# Side-chain swaps in a minibinder against a PemK/MazF family toxin

The target is a type II toxin-antitoxin system PemK/MazF family toxin from Comamonadaceae.

Target sequence: MAIKFQPAPGTILNCDFHGFIVPEIVKTRQVVVLWKHKSNARLVYVVPLSTTAPHDPSLALELAGGPPILRQGQDQATRTWVKCDMVYTVSTERLSMPVNRASRRTASAPININISTPDLMAVRKLVAMALRLV

Starting binder: HMSDAELRRELRRIIRRFSDMLLDPSARTEESIQSVLDDLEELRAEVAETGNERLKAELNFKIDIMEHQLDDFMQ

Structure prediction before any mutation:
């Protein structure tokens, strides 16, 4: 279910990139929120997470603890990057809370999870580098 | 009214000052941050006058990112 508010910076959400054009992302991916859009309450700046090694590692931030939300087949040793050269401005209609999958012992529930403040600051700096603002 | 080349040149001048603040926290004085924010607002007004929609989108995106980062420095 799409969120109806601008999420706080650092929040990890699912983003539905349906309708984008290859080589843009064209499927649902987790993203990190960079900023709320100042002038439009329905827009958010985001960067995607990936477990695929980046083409340019100098413009990606590896998350030290592995994936923030473990998916099937993943563990804490799975490598995960924030792809800081892929900044998107997206509608909140594309964004939804990630969920823990139901197990034999737990029901499915929304997760509210963030990257650390130091990681967010590093991501923002790498975004600036990717945009040639440095 | 500024030409496309003049708009790009003014943006690059502002980027140099922004980059200095990004790399050196001691450069992040309230006065210097506000001066860059004021210059960005002035440049945005000039960008709004261009008929070149692709340039307008490119420049406004970079201006937006710098403004968001500078607002964070003011916290």
């Amino acid at each position: 279910m799409a969120i109806k508010f601008q999420p706080a910076p650092g929040t990890i959400l699912n983003c539905d990139f349906h309708g984008f054009i290859v080589p843009e992302i064209v499927k649902t991916r987790q993203v990190v929120v960079l900023w709320k859009h100042k002038s439009n309450a329905r827009l958010v700046y985001v960067v995607p997470l990936s477990t695929t090694a980046p083409h340019d590692p100098s413009l990606a931030l590896e998350l030290a603890g592995g994936p923030p939300i473990l998916r099937q087949g993943q563990d804490q040793a799975t490598r995960t990057w924030v792809k800081c050269d892929m900044v998107y401005t997206v509608s909140t209609e594309r964004l939804s809370m990630p969920v823990n999958r139901a197990s034999r012992r737990t029901a499915s529930a929304p997760i509210n999870i963030n990257i650390s403040t130091p990681d967010l600051m590093a991501v923002r700096k790498l975004v600036a580098m990717a945009l040639r603002l440095v | 009214h500024m030409s496309d080349a003049e708009l790009r040149r003014e943006l690059r001048r502002i980027i140099r000052r922004f980059s200095d603040m990004l790399l050196d926290p001691s450069a992040r004085t309230e006065e210097s941050i506000q001066s860059v924010l004021d210059d960005l607002e002035e440049l945005r007004a000039e960008v709004a006058e261009t008929g070149n929609e692709r340039l307008k989108a490119e420049l406004n995106f970079k201006i937006d990112i710098m403004e968001h980062q500078l607002d964070d420095f003011m916290q």

Every structure and binding outcome described here is a computational prediction, with no measurement behind it.

## Round 1: H68K

H68K, in the binder's third helix, is predicted to impair binding severely. The histidine rests against the target's W35, K38 and Y45 and hydrogen bonds to the backbone of K36 and K38. Lysine keeps only the W35 contact and the K36 bond.

Binder D71 also loses its salt bridge to target K38, and binder R44 ends up near that like charge. New contacts between binder Q69 and target R124 do not compensate. A flexible, positive chain is probably a poor substitute for a compact ring beside these lysines. The starting design remains the template, the best design so far and the basis for the next swap.

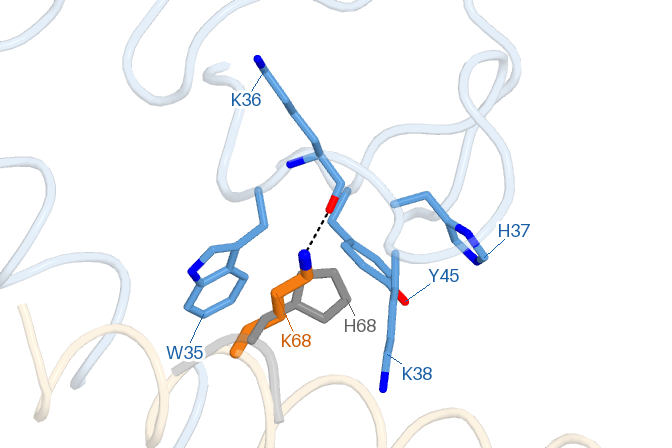
H68K, with the old side chain in gray, the new one in orange and target W35, K36, H37, K38 and Y45 in blue. The close-ups each come from a single predicted structure, whose polar contacts are dashed; the discussion ignores those that don't recur across predictions.

## Round 2: I15Y

With I15Y in the first helix, predicted affinity falls sharply. Isoleucine makes a nonpolar contact with target L133, in a loop at the target's C terminus. The variant has no reliable modelled placement, so its contacts cannot be read. Tyrosine may simply be too bulky here, and the template keeps I15.

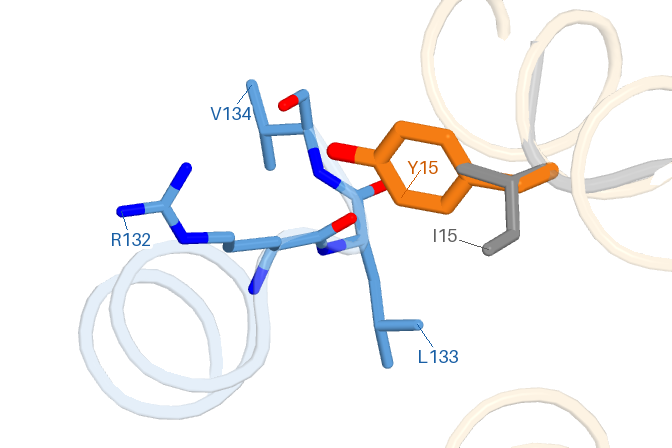
I15Y overlaid on the template's pose, with target R132, L133 and V134.

## Round 3: S19K

One helical turn along, S19K is expected to hurt badly. The small serine sits against V134, the target's last residue. Again the variant cannot be placed with confidence, which leaves crowding by the long, charged lysine as only a guess. The swap is dropped.

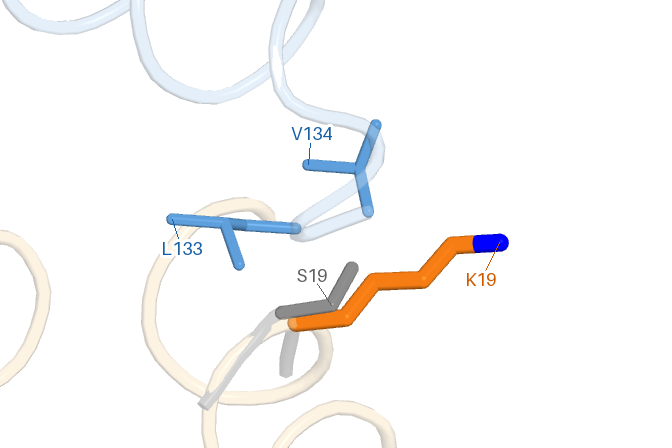
S19K beside target L133 and V134.

## Round 4: D64G

D64G, in the third helix, is predicted to improve binding. Aspartate hydrogen bonds to target Y45, whereas glycine only grazes it. Binder H68 gains a contact with target H37, and binder D72 loses its hydrogen bond to target W35.

These contacts do not readily explain the gain, especially as glycine tends to destabilize helices. Perhaps holding a carboxylate against the tyrosine costs more in lost hydration than the bond repays. G64 enters the template.

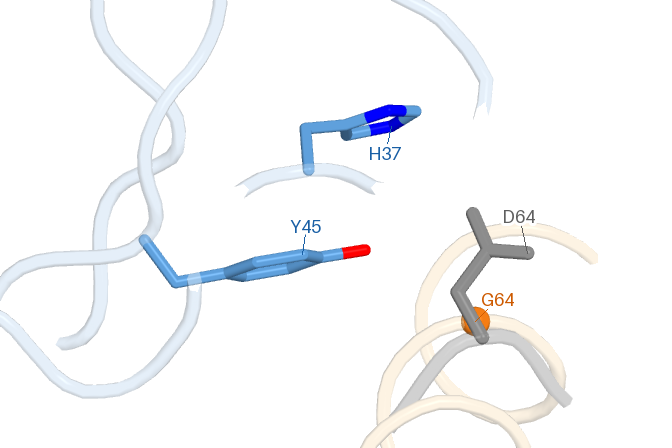
D64G with target H37 and Y45.

## Round 5: Q69F

Predicted affinity rises with Q69F, also in the third helix. Glutamine touches only target W35, while phenylalanine also reaches R124 and A128 on a target helix. The broad ring plausibly covers more nonpolar surface by spanning the strand and the helix.

Nearby, binder D72 recovers its bond to target W35, and binder H68 trades its contact with target H37 for a bond to the K36 backbone. Binder L22 also meets target V134. The template now carries G64 and F69.

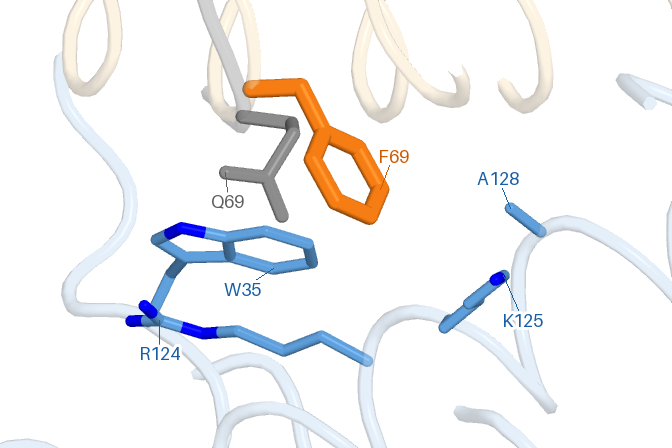
Q69F among target W35, R124, K125 and A128.

## Round 6: D72Y

Near the end of the third helix, D72Y is predicted to impair binding greatly. Aspartate hydrogen bonds to target W35 and forms a salt bridge with target R124. Tyrosine does neither and leans on target M121, while binder H68 loses its bond to the target's K38 backbone. One packing contact seems a poor exchange for these polar links, so D72 stays.

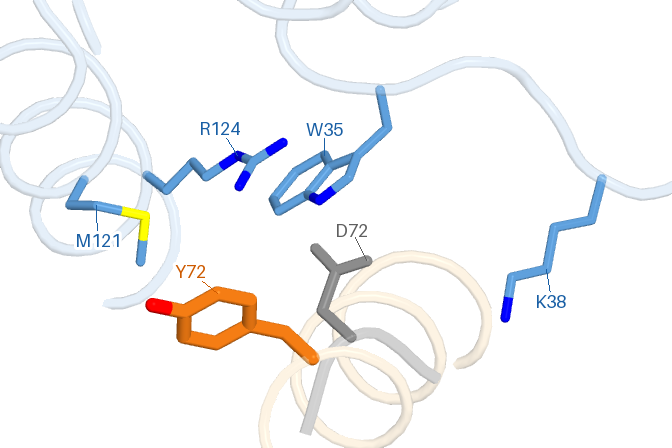
D72Y with target W35, K38, M121 and R124.

## Round 7: K62H

K62H is expected to hurt. This third-helix lysine lies against target L133, presumably through the hydrocarbon part of its side chain. Histidine only brushes target L131 and L133, suggesting that the shorter ring lacks the reach to pack well. The template is unchanged.

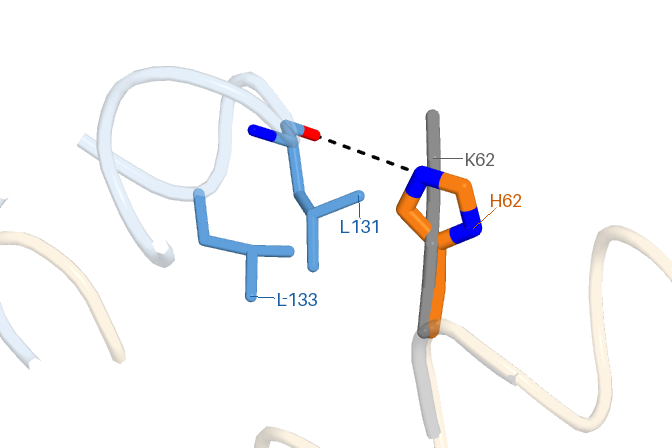
K62H next to target L131 and L133.

## Round 8: F18H

Back in the first helix, F18H makes predicted affinity fall steeply. Phenylalanine presses against target L133. Histidine replaces that packing with a hydrogen bond to the same residue's backbone, and binder H68 loses its bond to target K38. The leucine probably needs nonpolar cover more than it needs a polar partner. F18 is retained.

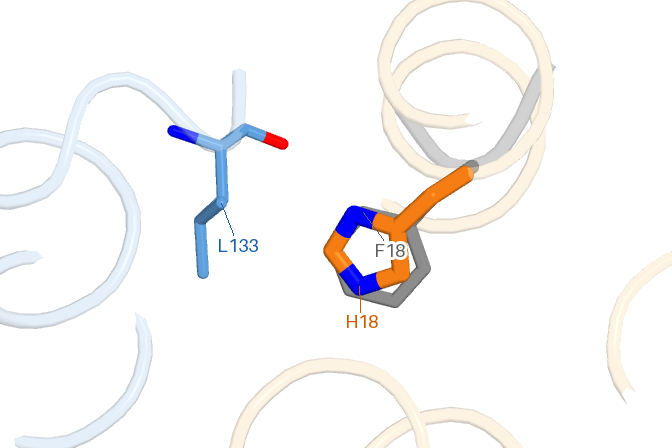
F18H and target L133.

## Round 9: M66Y

A large drop in predicted affinity follows M66Y, in the third helix. Methionine is another of the side chains surrounding target L133. No trustworthy pose emerges for the variant, so contacts cannot settle the cause, though a rigid ring may not fit where methionine can bend. The template keeps M66.

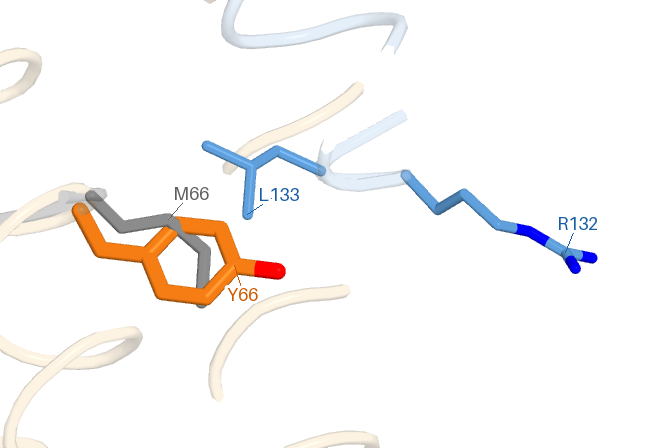
M66Y near target R132 and L133.

## Round 10: L23F

L23F leaves predicted affinity about where it was. Both side chains reach target V134 from the first helix, although neighboring binder L22 loses its own contact with that valine. The larger ring appears to fit without adding anything, and the swap is not carried forward.

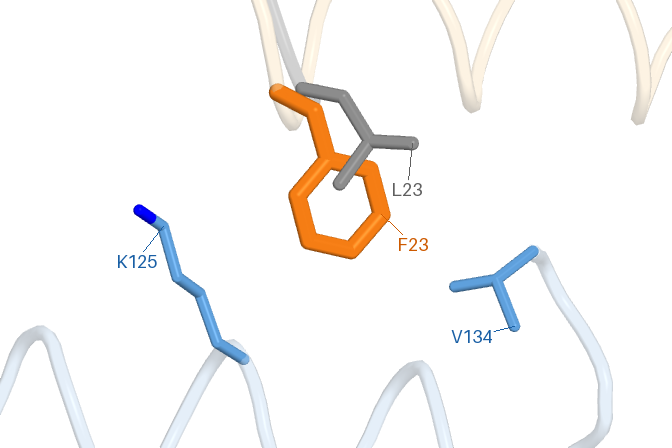
L23F with target K125 and V134.

## Round 11: F18L

F18L is predicted to impair binding by a wide margin. Leucine hardly reaches target L133, against which phenylalanine rests. Binder L22 and F69 pick up contacts with L133, but binder I65 loses its own, and binder H68 loses its bond to the target's K38 backbone.

Together with round 8, this suggests that hydrophobicity alone is not enough, and that the size and shape of the phenyl ring matter too. F18 stays.

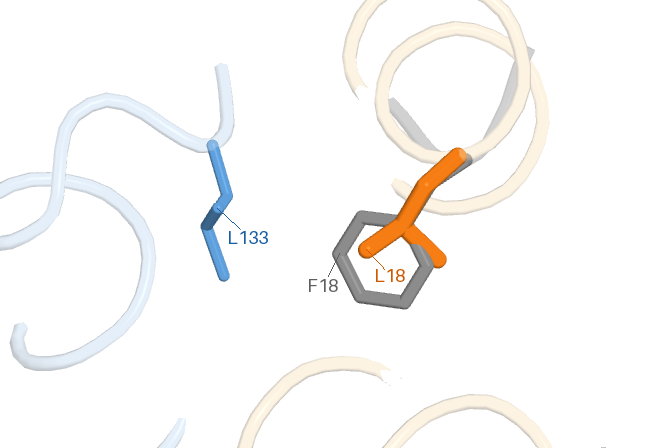
F18L beside target L133.

## Round 12: D72L

D72L is expected to hurt a great deal. Leucine still touches target R124, but it can form neither the salt bridge nor the hydrogen bond to target W35. The bond from binder H68 to target K38 disappears too. Two uncharged replacements now point to the carboxylate as the likely key feature, and the template retains it.

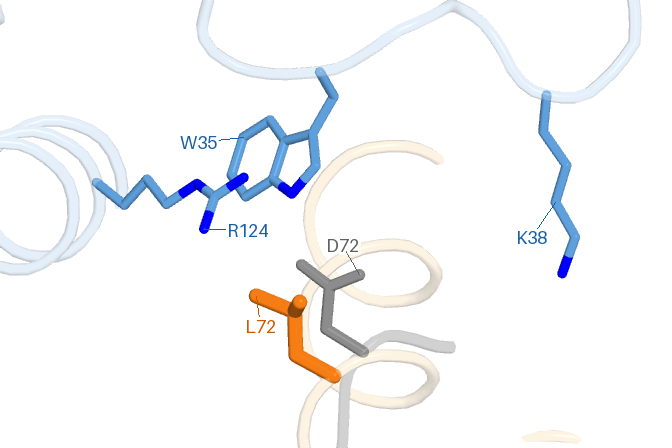
D72L with target W35, K38 and R124.

## Round 13: Q75K

Predicted affinity is essentially unchanged by Q75K, at the binder's C terminus. Neither glutamine nor lysine makes a lasting contact with the target from this loop position, which is probably why the added charge matters little. The template keeps Q75.

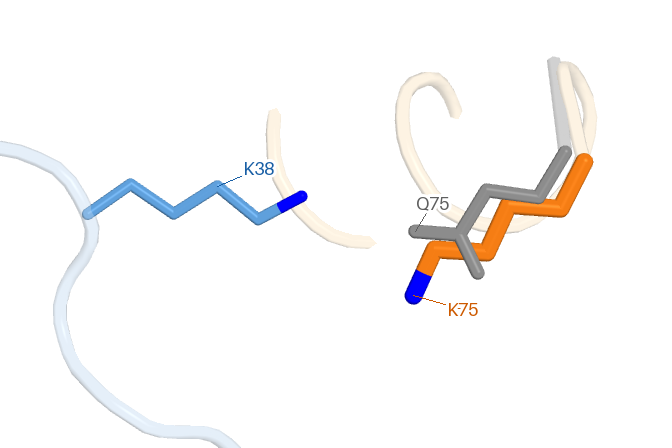
Q75K shown with target K38.

## Round 14: D71F

In the third helix, D71F is expected neither to help nor to hurt appreciably. Aspartate both touches target K38 and forms a salt bridge with it, while phenylalanine keeps just the packing. Either the bridge contributes little or the ring makes up for its loss. The swap is not adopted.

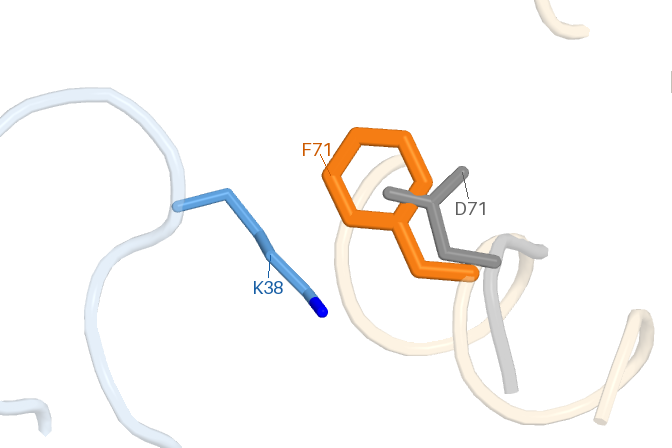
D71F next to target K38.

## Round 15: I15V

With I15V, predicted affinity holds roughly steady. Valine is one carbon smaller than isoleucine and preserves the contact with target L133. Set against round 2, this suggests that the position tolerates a little trimming much better than added bulk. The template stays as it is.

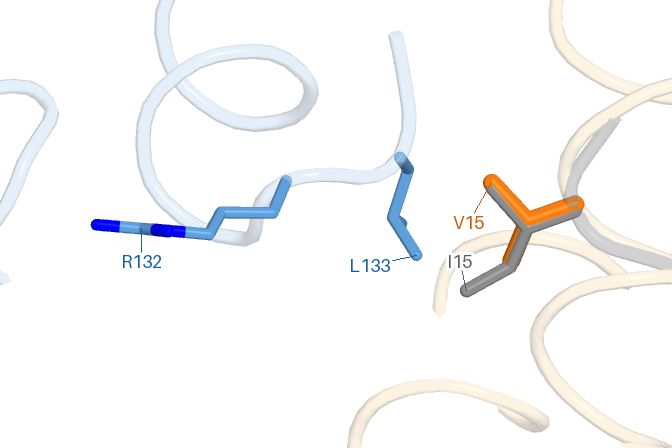
I15V with target R132 and L133.

## Round 16: F69L

F69L is predicted to impair binding. Leucine keeps the contact with target W35 but no longer reaches R124 or A128. Binder L22 also parts from target V134, and binder H68 loses its bond to the target's K38 backbone. Since glutamine likewise touches only W35, phenylalanine's advantage probably lies in its reach and flat face. F69 remains.

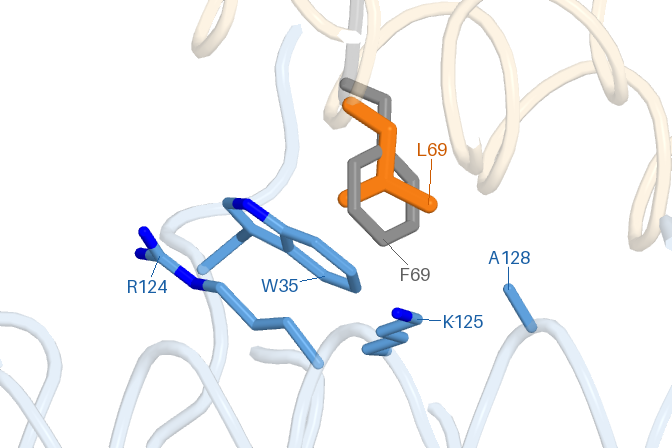
F69L among target W35, R124, K125 and A128.

## The final design and what the target wants

The best design carries D64G and Q69F, and its predicted affinity is far higher than that of the starting binder.

Final sequence: HMSDAELRRELRRIIRRFSDMLLDPSARTEESIQSVLDDLEELRAEVAETGNERLKAELNFKIGIMEHFLDDFMQ

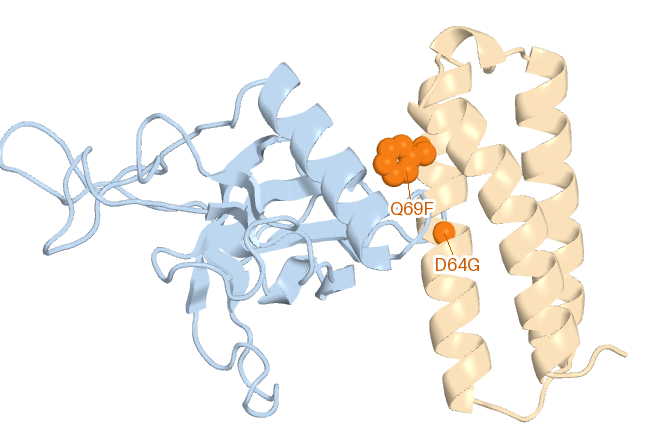
The final complex, with the target in pale blue, the binder in pale orange and the D64G and Q69F positions as orange spheres.

The predictions favor a snug, largely nonpolar cradle for target L133, built from binder I15, F18, K62, I65 and M66. Position 18 prefers phenylalanine to histidine or leucine, 15 accepts isoleucine or valine, and 62 does better with lysine than histidine. Tyrosine is disfavored at both 15 and 66. Beside target V134, binder position 19 prefers serine to lysine, while 23 takes leucine or phenylalanine.

Around target W35 and Y45, the predictions favor a binder with glycine over aspartate at 64, histidine at 68, phenylalanine at 69 and aspartate at 72. Binder F61 and I65 add nonpolar contacts here, though neither is tested by a swap. Every variant that loses the bond from binder H68 to the target's K38 backbone has lower predicted affinity, but other contacts always change with it.

The modelled salt bridges are unequal: binder D71 can become phenylalanine at little cost, whereas D72, which links target W35 and R124, is best left alone.